User: How can a minibinder cover a greasy patch ringed by charged and polar groups? The target is a response regulator from Bacteroidota.

Target: MLKVLIVDDDNDLLEMVSLILQTHGMEVLSLNDHTDFFTALSNYKPDLVVLDIYLNDADGRELCRQLKKTEEFSGTPVLLYSAGHISPSSIEDCQANDFLQKPFNISVLLNRIHQQVPQPG

Starting binder: NSNSEEEKKLKELIRQLMAKAIELADQLMAVIEKAKKRGKETEEQRKERIRLKRKVLIYLKTIKELMNQ

Backbone model:
Amino acid sequence: MLKVLIVDDDNDLLEMVSLILQTHGMEVLSLNDHTDFFTALSNYKPDLVVLDIYLNDADGRELCRQLKKTEEFSGTPVLLYSAGHISPSSIEDCQANDFLQKPFNISVLLNRIHQQVPQPG
Amino acid sequence: NSNSEEEKKLKELIRQLMAKAIELADQLMAVIEKAKKRGKETEEQRKERIRLKRKVLIYLKTIKELMNQ
């Protein structure tokens, strides 16, 4: 079962997306801020991270950069998303694996998750 | 046989409900982001957000119950 960590400070979006991923057979841990992000990475050991760029007290690109610099987690795919205008170079610089512009179709998110972590064969 | 036909009907119902839940979820995300772009949620946007969220949750709860049969 695929384990997904999702971080978003919008509780409605967080709850909705988490439930949809769960009904598609994923295990989900959701965080509504960045405070416990690295503790969750260590304890939950997700297969993939879905991360909003604009969090109240943090930037998801910086969290992604720190994740990728940490040897234990550097192989974990990170999908960033944002409503704001985000330069492609800032996505590349933080080593994120993918980026989605909000609003996006939920089916696109599902497909992008499976592209990053294909089911074994 | 009738059991296989009932299973096909159940799977098709779940598929139809999931498609509807996803359509409503897309609408909910659009409402959320439109309100953020303005910087202030109007009362009309708040009502629509709450309405859409409630519908999405009902569909997903129903789907979960059907999948557990």

Advisor: It must bury hydrocarbon without stranding polar atoms. Two binder helices face the target's hydrophobic Leu13, Met16, Leu19, Ile20 and Ile106, bordered by Asp10, Asp12, Glu15 and Lys102. All structures and binding changes here are computed predictions, not observations.

User: Tell me whether Asp26Tyr with Leu57Asn affects binding. Binder Asp26 touches target Asn105 and hydrogen-bonds to Ile106's backbone; Leu57 rests against target Glu15.

Advisor: It seems to: predicted binding weakens greatly, and no reliable pose emerges. Tyrosine may be unable to reproduce that backbone bond, though either substitution could be responsible.

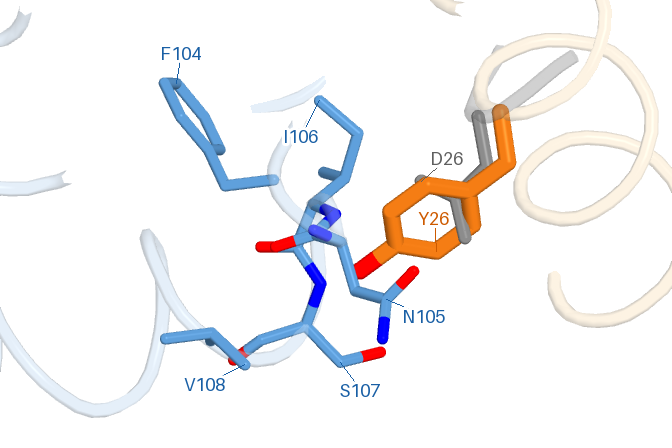
Asp26Tyr overlaid on the earlier pose near Asn105 and Ile106, with the old side chain gray, the new orange and target residues blue. Throughout, dashed lines are the polar contacts of just the one model drawn; the text counts only contacts that most of the models share.

User: Does Lys53Phe with Leu60Arg gain or lose affinity? Lys53 forms salt bridges with target Asp12 and Glu15; Leu60 contacts target Leu19 and Ile20.

Advisor: It loses much predicted affinity, and its placement is uncertain. Removing a charge beside acids while adding one beside hydrocarbon plausibly mismatches both surfaces.

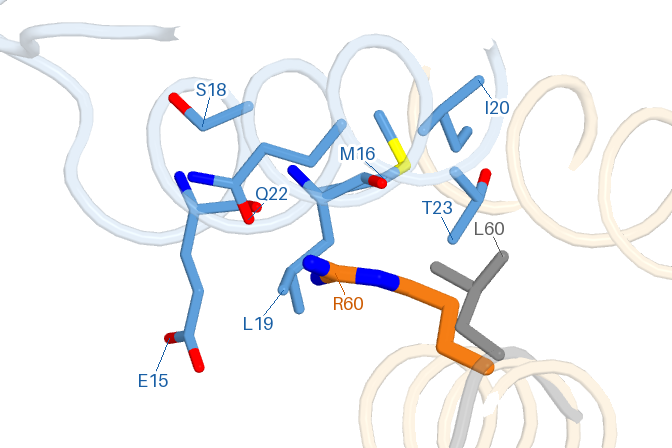
Leu60Arg overlaid on the earlier pose near target Leu19 and Ile20.

User: Does binding survive Ala25His with Leu60Ile intact? Ala25 touches target Met16, and Leu60 meets Leu19 and Ile20.

Advisor: No, it is predicted to weaken sharply, again without a dependable pose. Histidine may crowd Met16, or branched isoleucine may fit poorly.

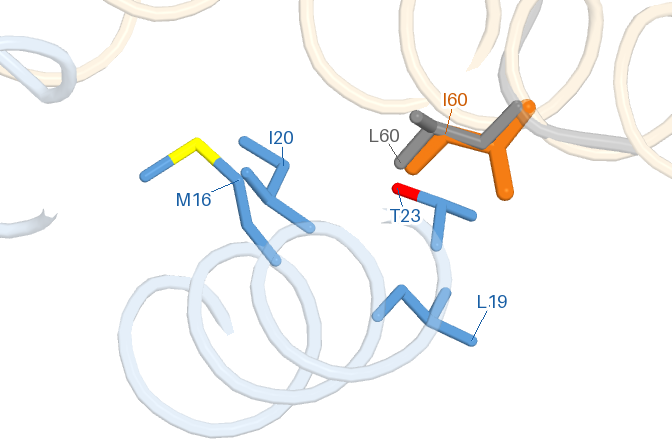
Leu60Ile overlaid on the earlier pose near target Leu19 and Ile20.

User: Do Ile32Asn and Leu57His affect binding? The original residues contact target Leu13 and Glu15, respectively.

Advisor: They seem to: modelled binding falls steeply. Asn32 finds no steady partner and His57 only grazes Glu15, suggesting lost packing on both helices.

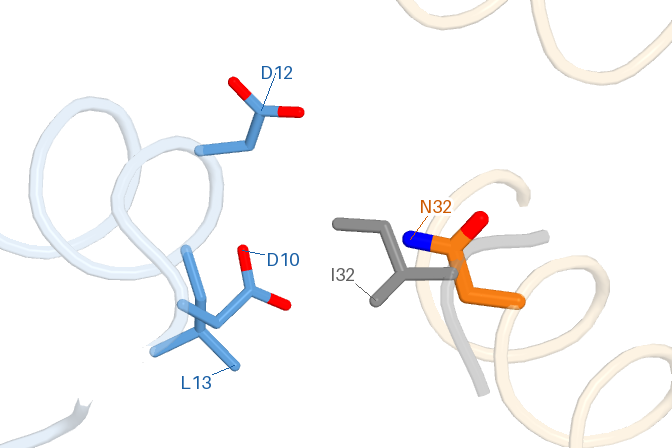
Ile32Asn near target Asp10, Asp12 and Leu13.

User: Is affinity gained or lost with Leu57Met and Leu60Tyr, replacing the leucines against target Glu15, Leu19 and Ile20?

Advisor: Much is lost, by prediction. Met57 additionally reaches Leu19 and Tyr60 reaches Thr23, but binder Met18 leaves target His24. The added bulk may shift the binder.

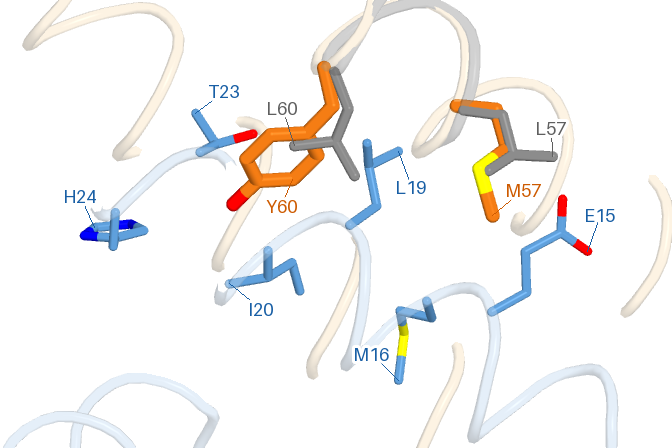
Leu60Tyr and Leu57Met near target Glu15, Leu19, Ile20 and Thr23.

User: Does binding survive Met18Gln with Ala25Gly? Met18 lies against target His24, and Ala25 against Met16.

Advisor: Yes, and it is predicted to improve greatly, making this the best design so far. Gln18 keeps the His24 contact and hydrogen-bonds to target Thr23's backbone. Gly25 only brushes Met16 and Ile106, while binder Ile22 gains His24 and Ile106, and Met29 gains Ile106. The new bond, closer seating or both could explain it.

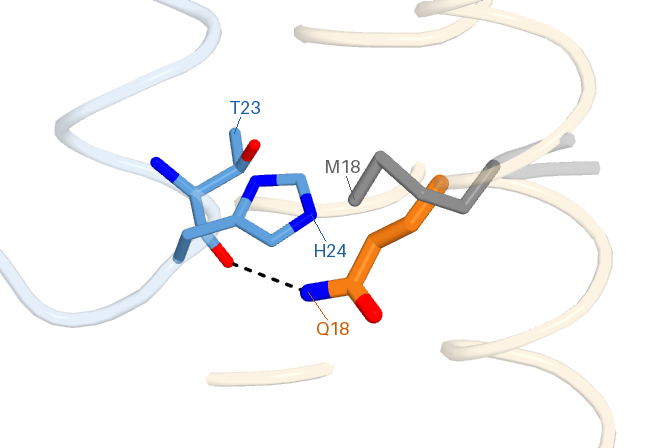
Met18Gln beside target Thr23 and His24.

User: Building on that, tell me whether Asp26Gly with Glu33Thr matters. Asp26 bonds to target Ile106's backbone; Glu33 touches Pro103 and pairs with Lys102.

Advisor: It doesn't appear to: predicted binding is about level, so neither is kept. Both polar links go, but Thr33 contacts target Ala83, Lys102 and Pro103. New packing by binder Met29, Ala30 and Ile32 may compensate.

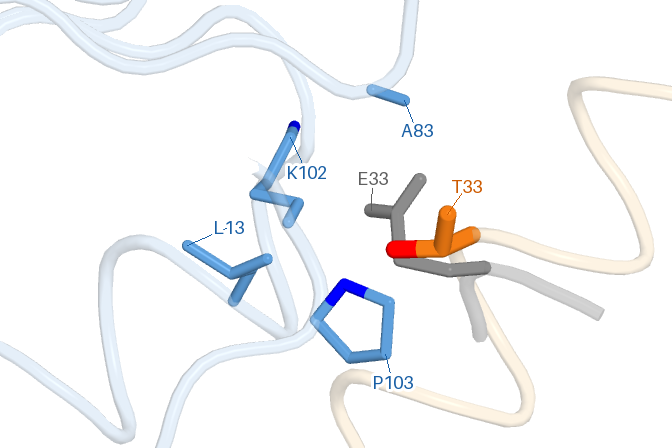
Glu33Thr near target Ala83, Lys102 and Pro103.

User: Does Asp26Asn with Arg49Ala gain or lose affinity? Asp26 meets target Asn105 and Ile106; Arg49 forms a salt bridge with Asp12.

Advisor: It loses predicted affinity. Asn26 keeps the backbone bond and adds one to Asn105, but Ala49 has no steady contact. Binder Lys64 and Met67 also release target Gln22 and Thr23, so the second helix may be loosening.

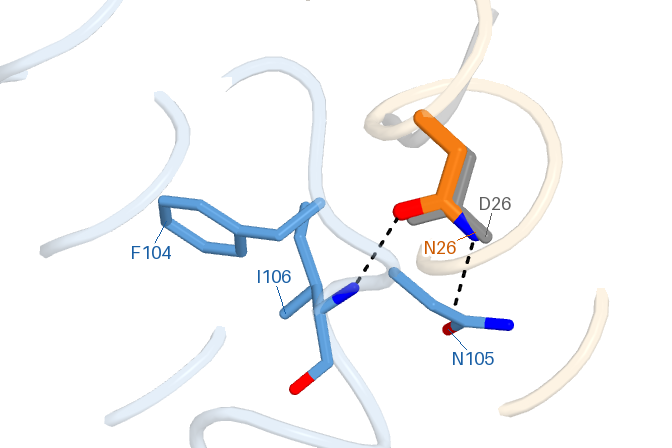
Asp26Asn beside target Asn105 and Ile106.

User: Does binding survive Asp26His with Lys64Tyr intact? Asp26 hydrogen-bonds to target Ile106, and Lys64 to Gln22.

Advisor: No, it weakens in the model. His26 bonds to the backbone of target Phe104 and Asn105 instead, while Tyr64 finds no lasting partner. Losing the Gln22 bond may contribute.

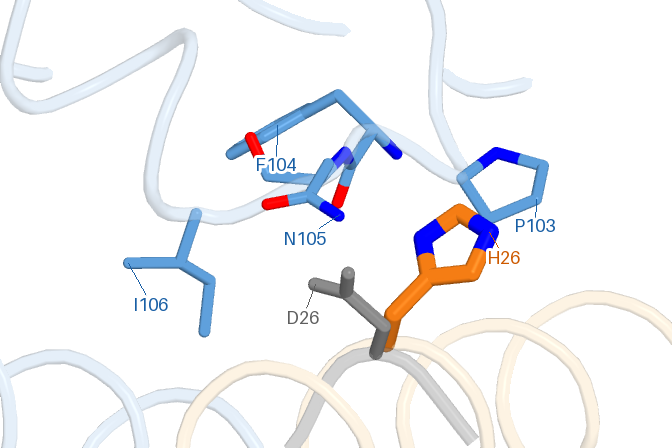
Asp26His near target Pro103, Phe104 and Asn105.

User: Do Ala21Ile and Glu33Ile affect binding? Ala21 grazes target Ile20; Glu33 pairs with Lys102.

Advisor: They seem to: predicted binding drops sharply. Ile21 meets Ile20, and Ile33 contacts Ala83, Lys102 and Pro103, yet the binder loses its hold on target Ile106 through Met29, and on Gln22 and Thr23. Extra bulk may unseat it.

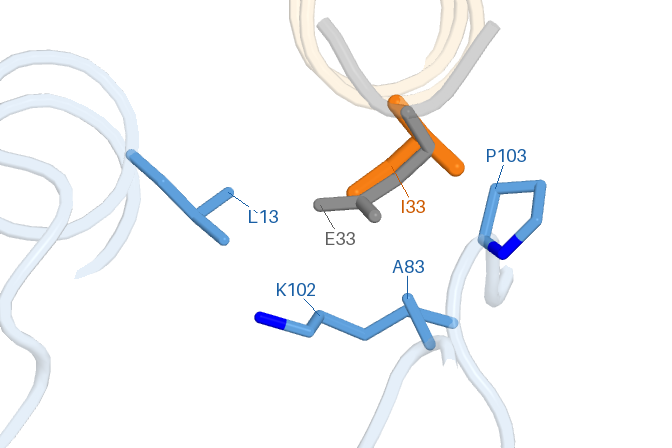
Glu33Ile near target Ala83, Lys102 and Pro103.

User: Is affinity gained or lost with Gln18Ala and Leu57His? Gln18 engages target Thr23 and His24; Leu57 now only skims Glu15 and Leu19.

Advisor: The predicted loss is large. Ala18 scarcely reaches His24, His57 merely brushes Leu19, and binder Met67 leaves Thr23. The missing backbone bond is a plausible cause, though His57 also accompanied an earlier loss.

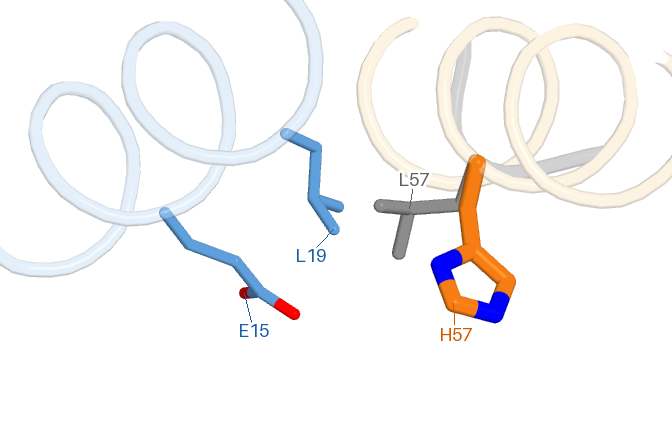
Leu57His near target Glu15 and Leu19.

User: Does binding survive Leu28Met with Lys36Leu? Leu28 touches target Met16; Lys36 pairs with Asp10, although near the like-charged Lys102.

Advisor: No, it is expected to weaken greatly. Met28 reaches Asp12 as well as Met16, but Leu36 makes no steady contact, and binder Met29 and Ile32 lose target Ile106 and Leu13, respectively. The salt bridge may be worth more than the repulsion costs.

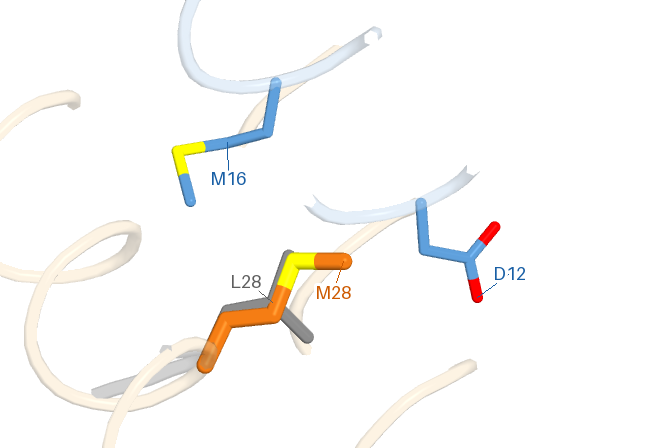
Leu28Met near target Asp12 and Met16.

User: Tell me whether Asp26Asn with Met29Ile affects binding. Asp26 meets target Asn105 and Ile106; Met29 contacts Leu13, Pro103, Phe104 and Ile106.

Advisor: It doesn't appear to change predicted binding, and neither is kept. Asn26 adds its Asn105 bond, and Ile29 retains methionine's partners plus Met16. These extra contacts don't explain the level result.

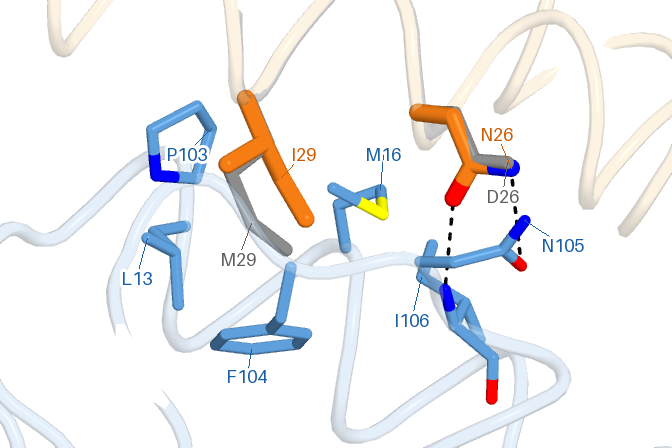
Met29Ile and Asp26Asn near target Leu13, Met16, Asn105 and Ile106.

User: Does Glu33Arg with Leu57Gly gain or lose affinity? Glu33 pairs with target Lys102; Leu57 skims Glu15 and Leu19.

Advisor: It loses heavily in the prediction. Arg33 touches only Pro103, Gly57 loses contact, and binder Met29 and Ile32 leave target Leu13. Arginine probably repels Lys102, and glycine may destabilize the helix.

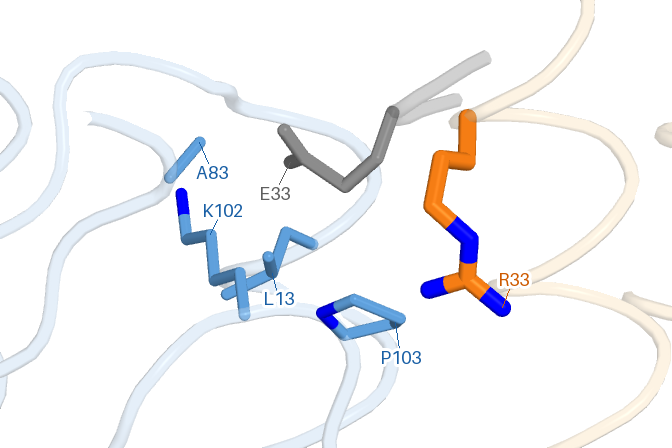
Glu33Arg near target Lys102 and Pro103.

User: Does binding survive Asp26Asn with Leu60Ala? Asp26 meets target Asn105 and Ile106; Leu60 touches Leu19, Ile20 and Thr23.

Advisor: Yes, and predicted binding improves, so both join the best design so far. Asn26 again bonds to Asn105 and Ile106. Ala60 keeps only Leu19, while binder Met29 and Val56 gain target Met16. Alanine may let the helices settle closer, though neither substitution appears alone.

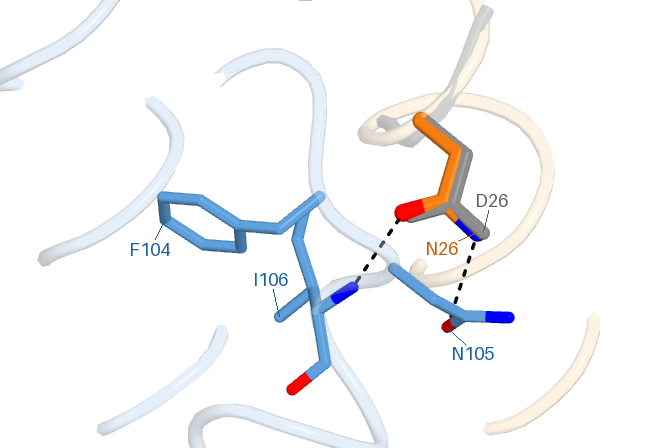
Asp26Asn beside target Phe104, Asn105 and Ile106.

User: From there, do Leu28Arg and Met29Ile affect binding? Both original residues touch target Met16, and Met29 also spans Leu13 to Ile106.

Advisor: They seem to: modelled binding weakens greatly, with no trustworthy pose. Ile29 was tolerated earlier, so burying arginine's charge beside Met16 is the likelier problem.

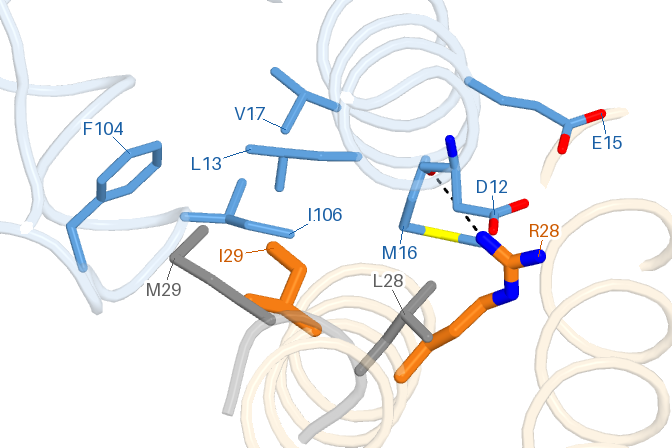
Met29Ile and Leu28Arg overlaid on the earlier pose near target Leu13 and Met16.

User: Is affinity gained or lost with Asn26Ala and Glu33Arg? Asn26 bonds to target Asn105 and Ile106; Glu33 pairs with Lys102.

Advisor: Much predicted affinity is lost. Ala26 has no steady partner, Arg33 just grazes Pro103, and binder Met29 and Ile32 lose packing. Because Gly26 with Thr33 was tolerated, charge reversal may matter more than the missing bonds.

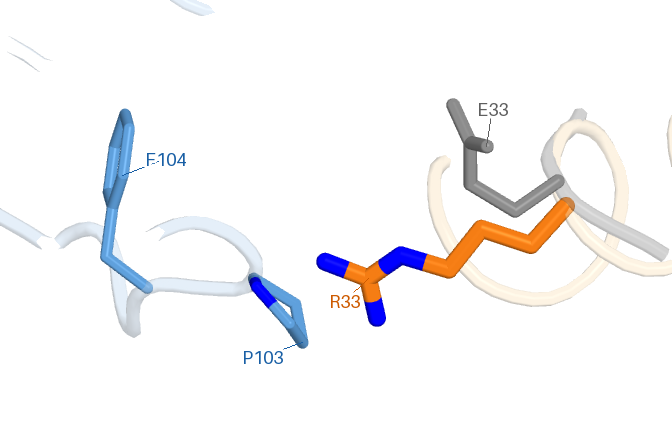
Glu33Arg near target Pro103 and Phe104, with the earlier binder overlaid on the new pose.

User: Which design is best overall?

Advisor: The one carrying Met18Gln, Ala25Gly, Asp26Asn and Leu60Ala. It has a confidently modelled interface and is predicted to bind far better than the start.

Final binder: NSNSEEEKKLKELIRQLQAKAIELGNQLMAVIEKAKKRGKETEEQRKERIRLKRKVLIYAKTIKELMNQ

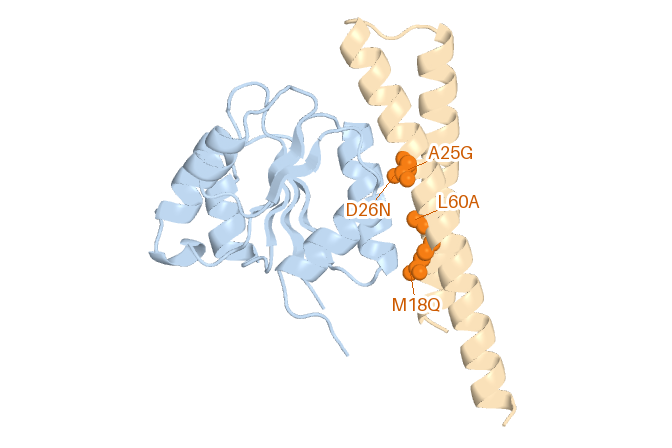
The final complex, with the target pale blue, the binder pale orange and changed side chains as orange spheres.

User: What does this target want from a binder?

Advisor: The predictions favor a hydrophobic center, with binder Ile22, Leu28, Met29, Ile32 and Val56 covering target Leu13, Met16 and Ile106, and small residues at binder positions 25 and 60. Around it, they favor hydrogen bonds from Gln18 to target Thr23, Asn26 to Asn105 and Ile106, and Lys64 to Gln22. Binder Lys36, Arg49 and Lys53 complement the target's acidic edge, while Glu33 suits Lys102.

They disfavor charge in the hydrophobic center, arginine at binder position 33 and added bulk at 21, 25 or 60. Every variant replacing Leu57 also fares much worse. Since substitutions come in pairs, these individual preferences remain inferences.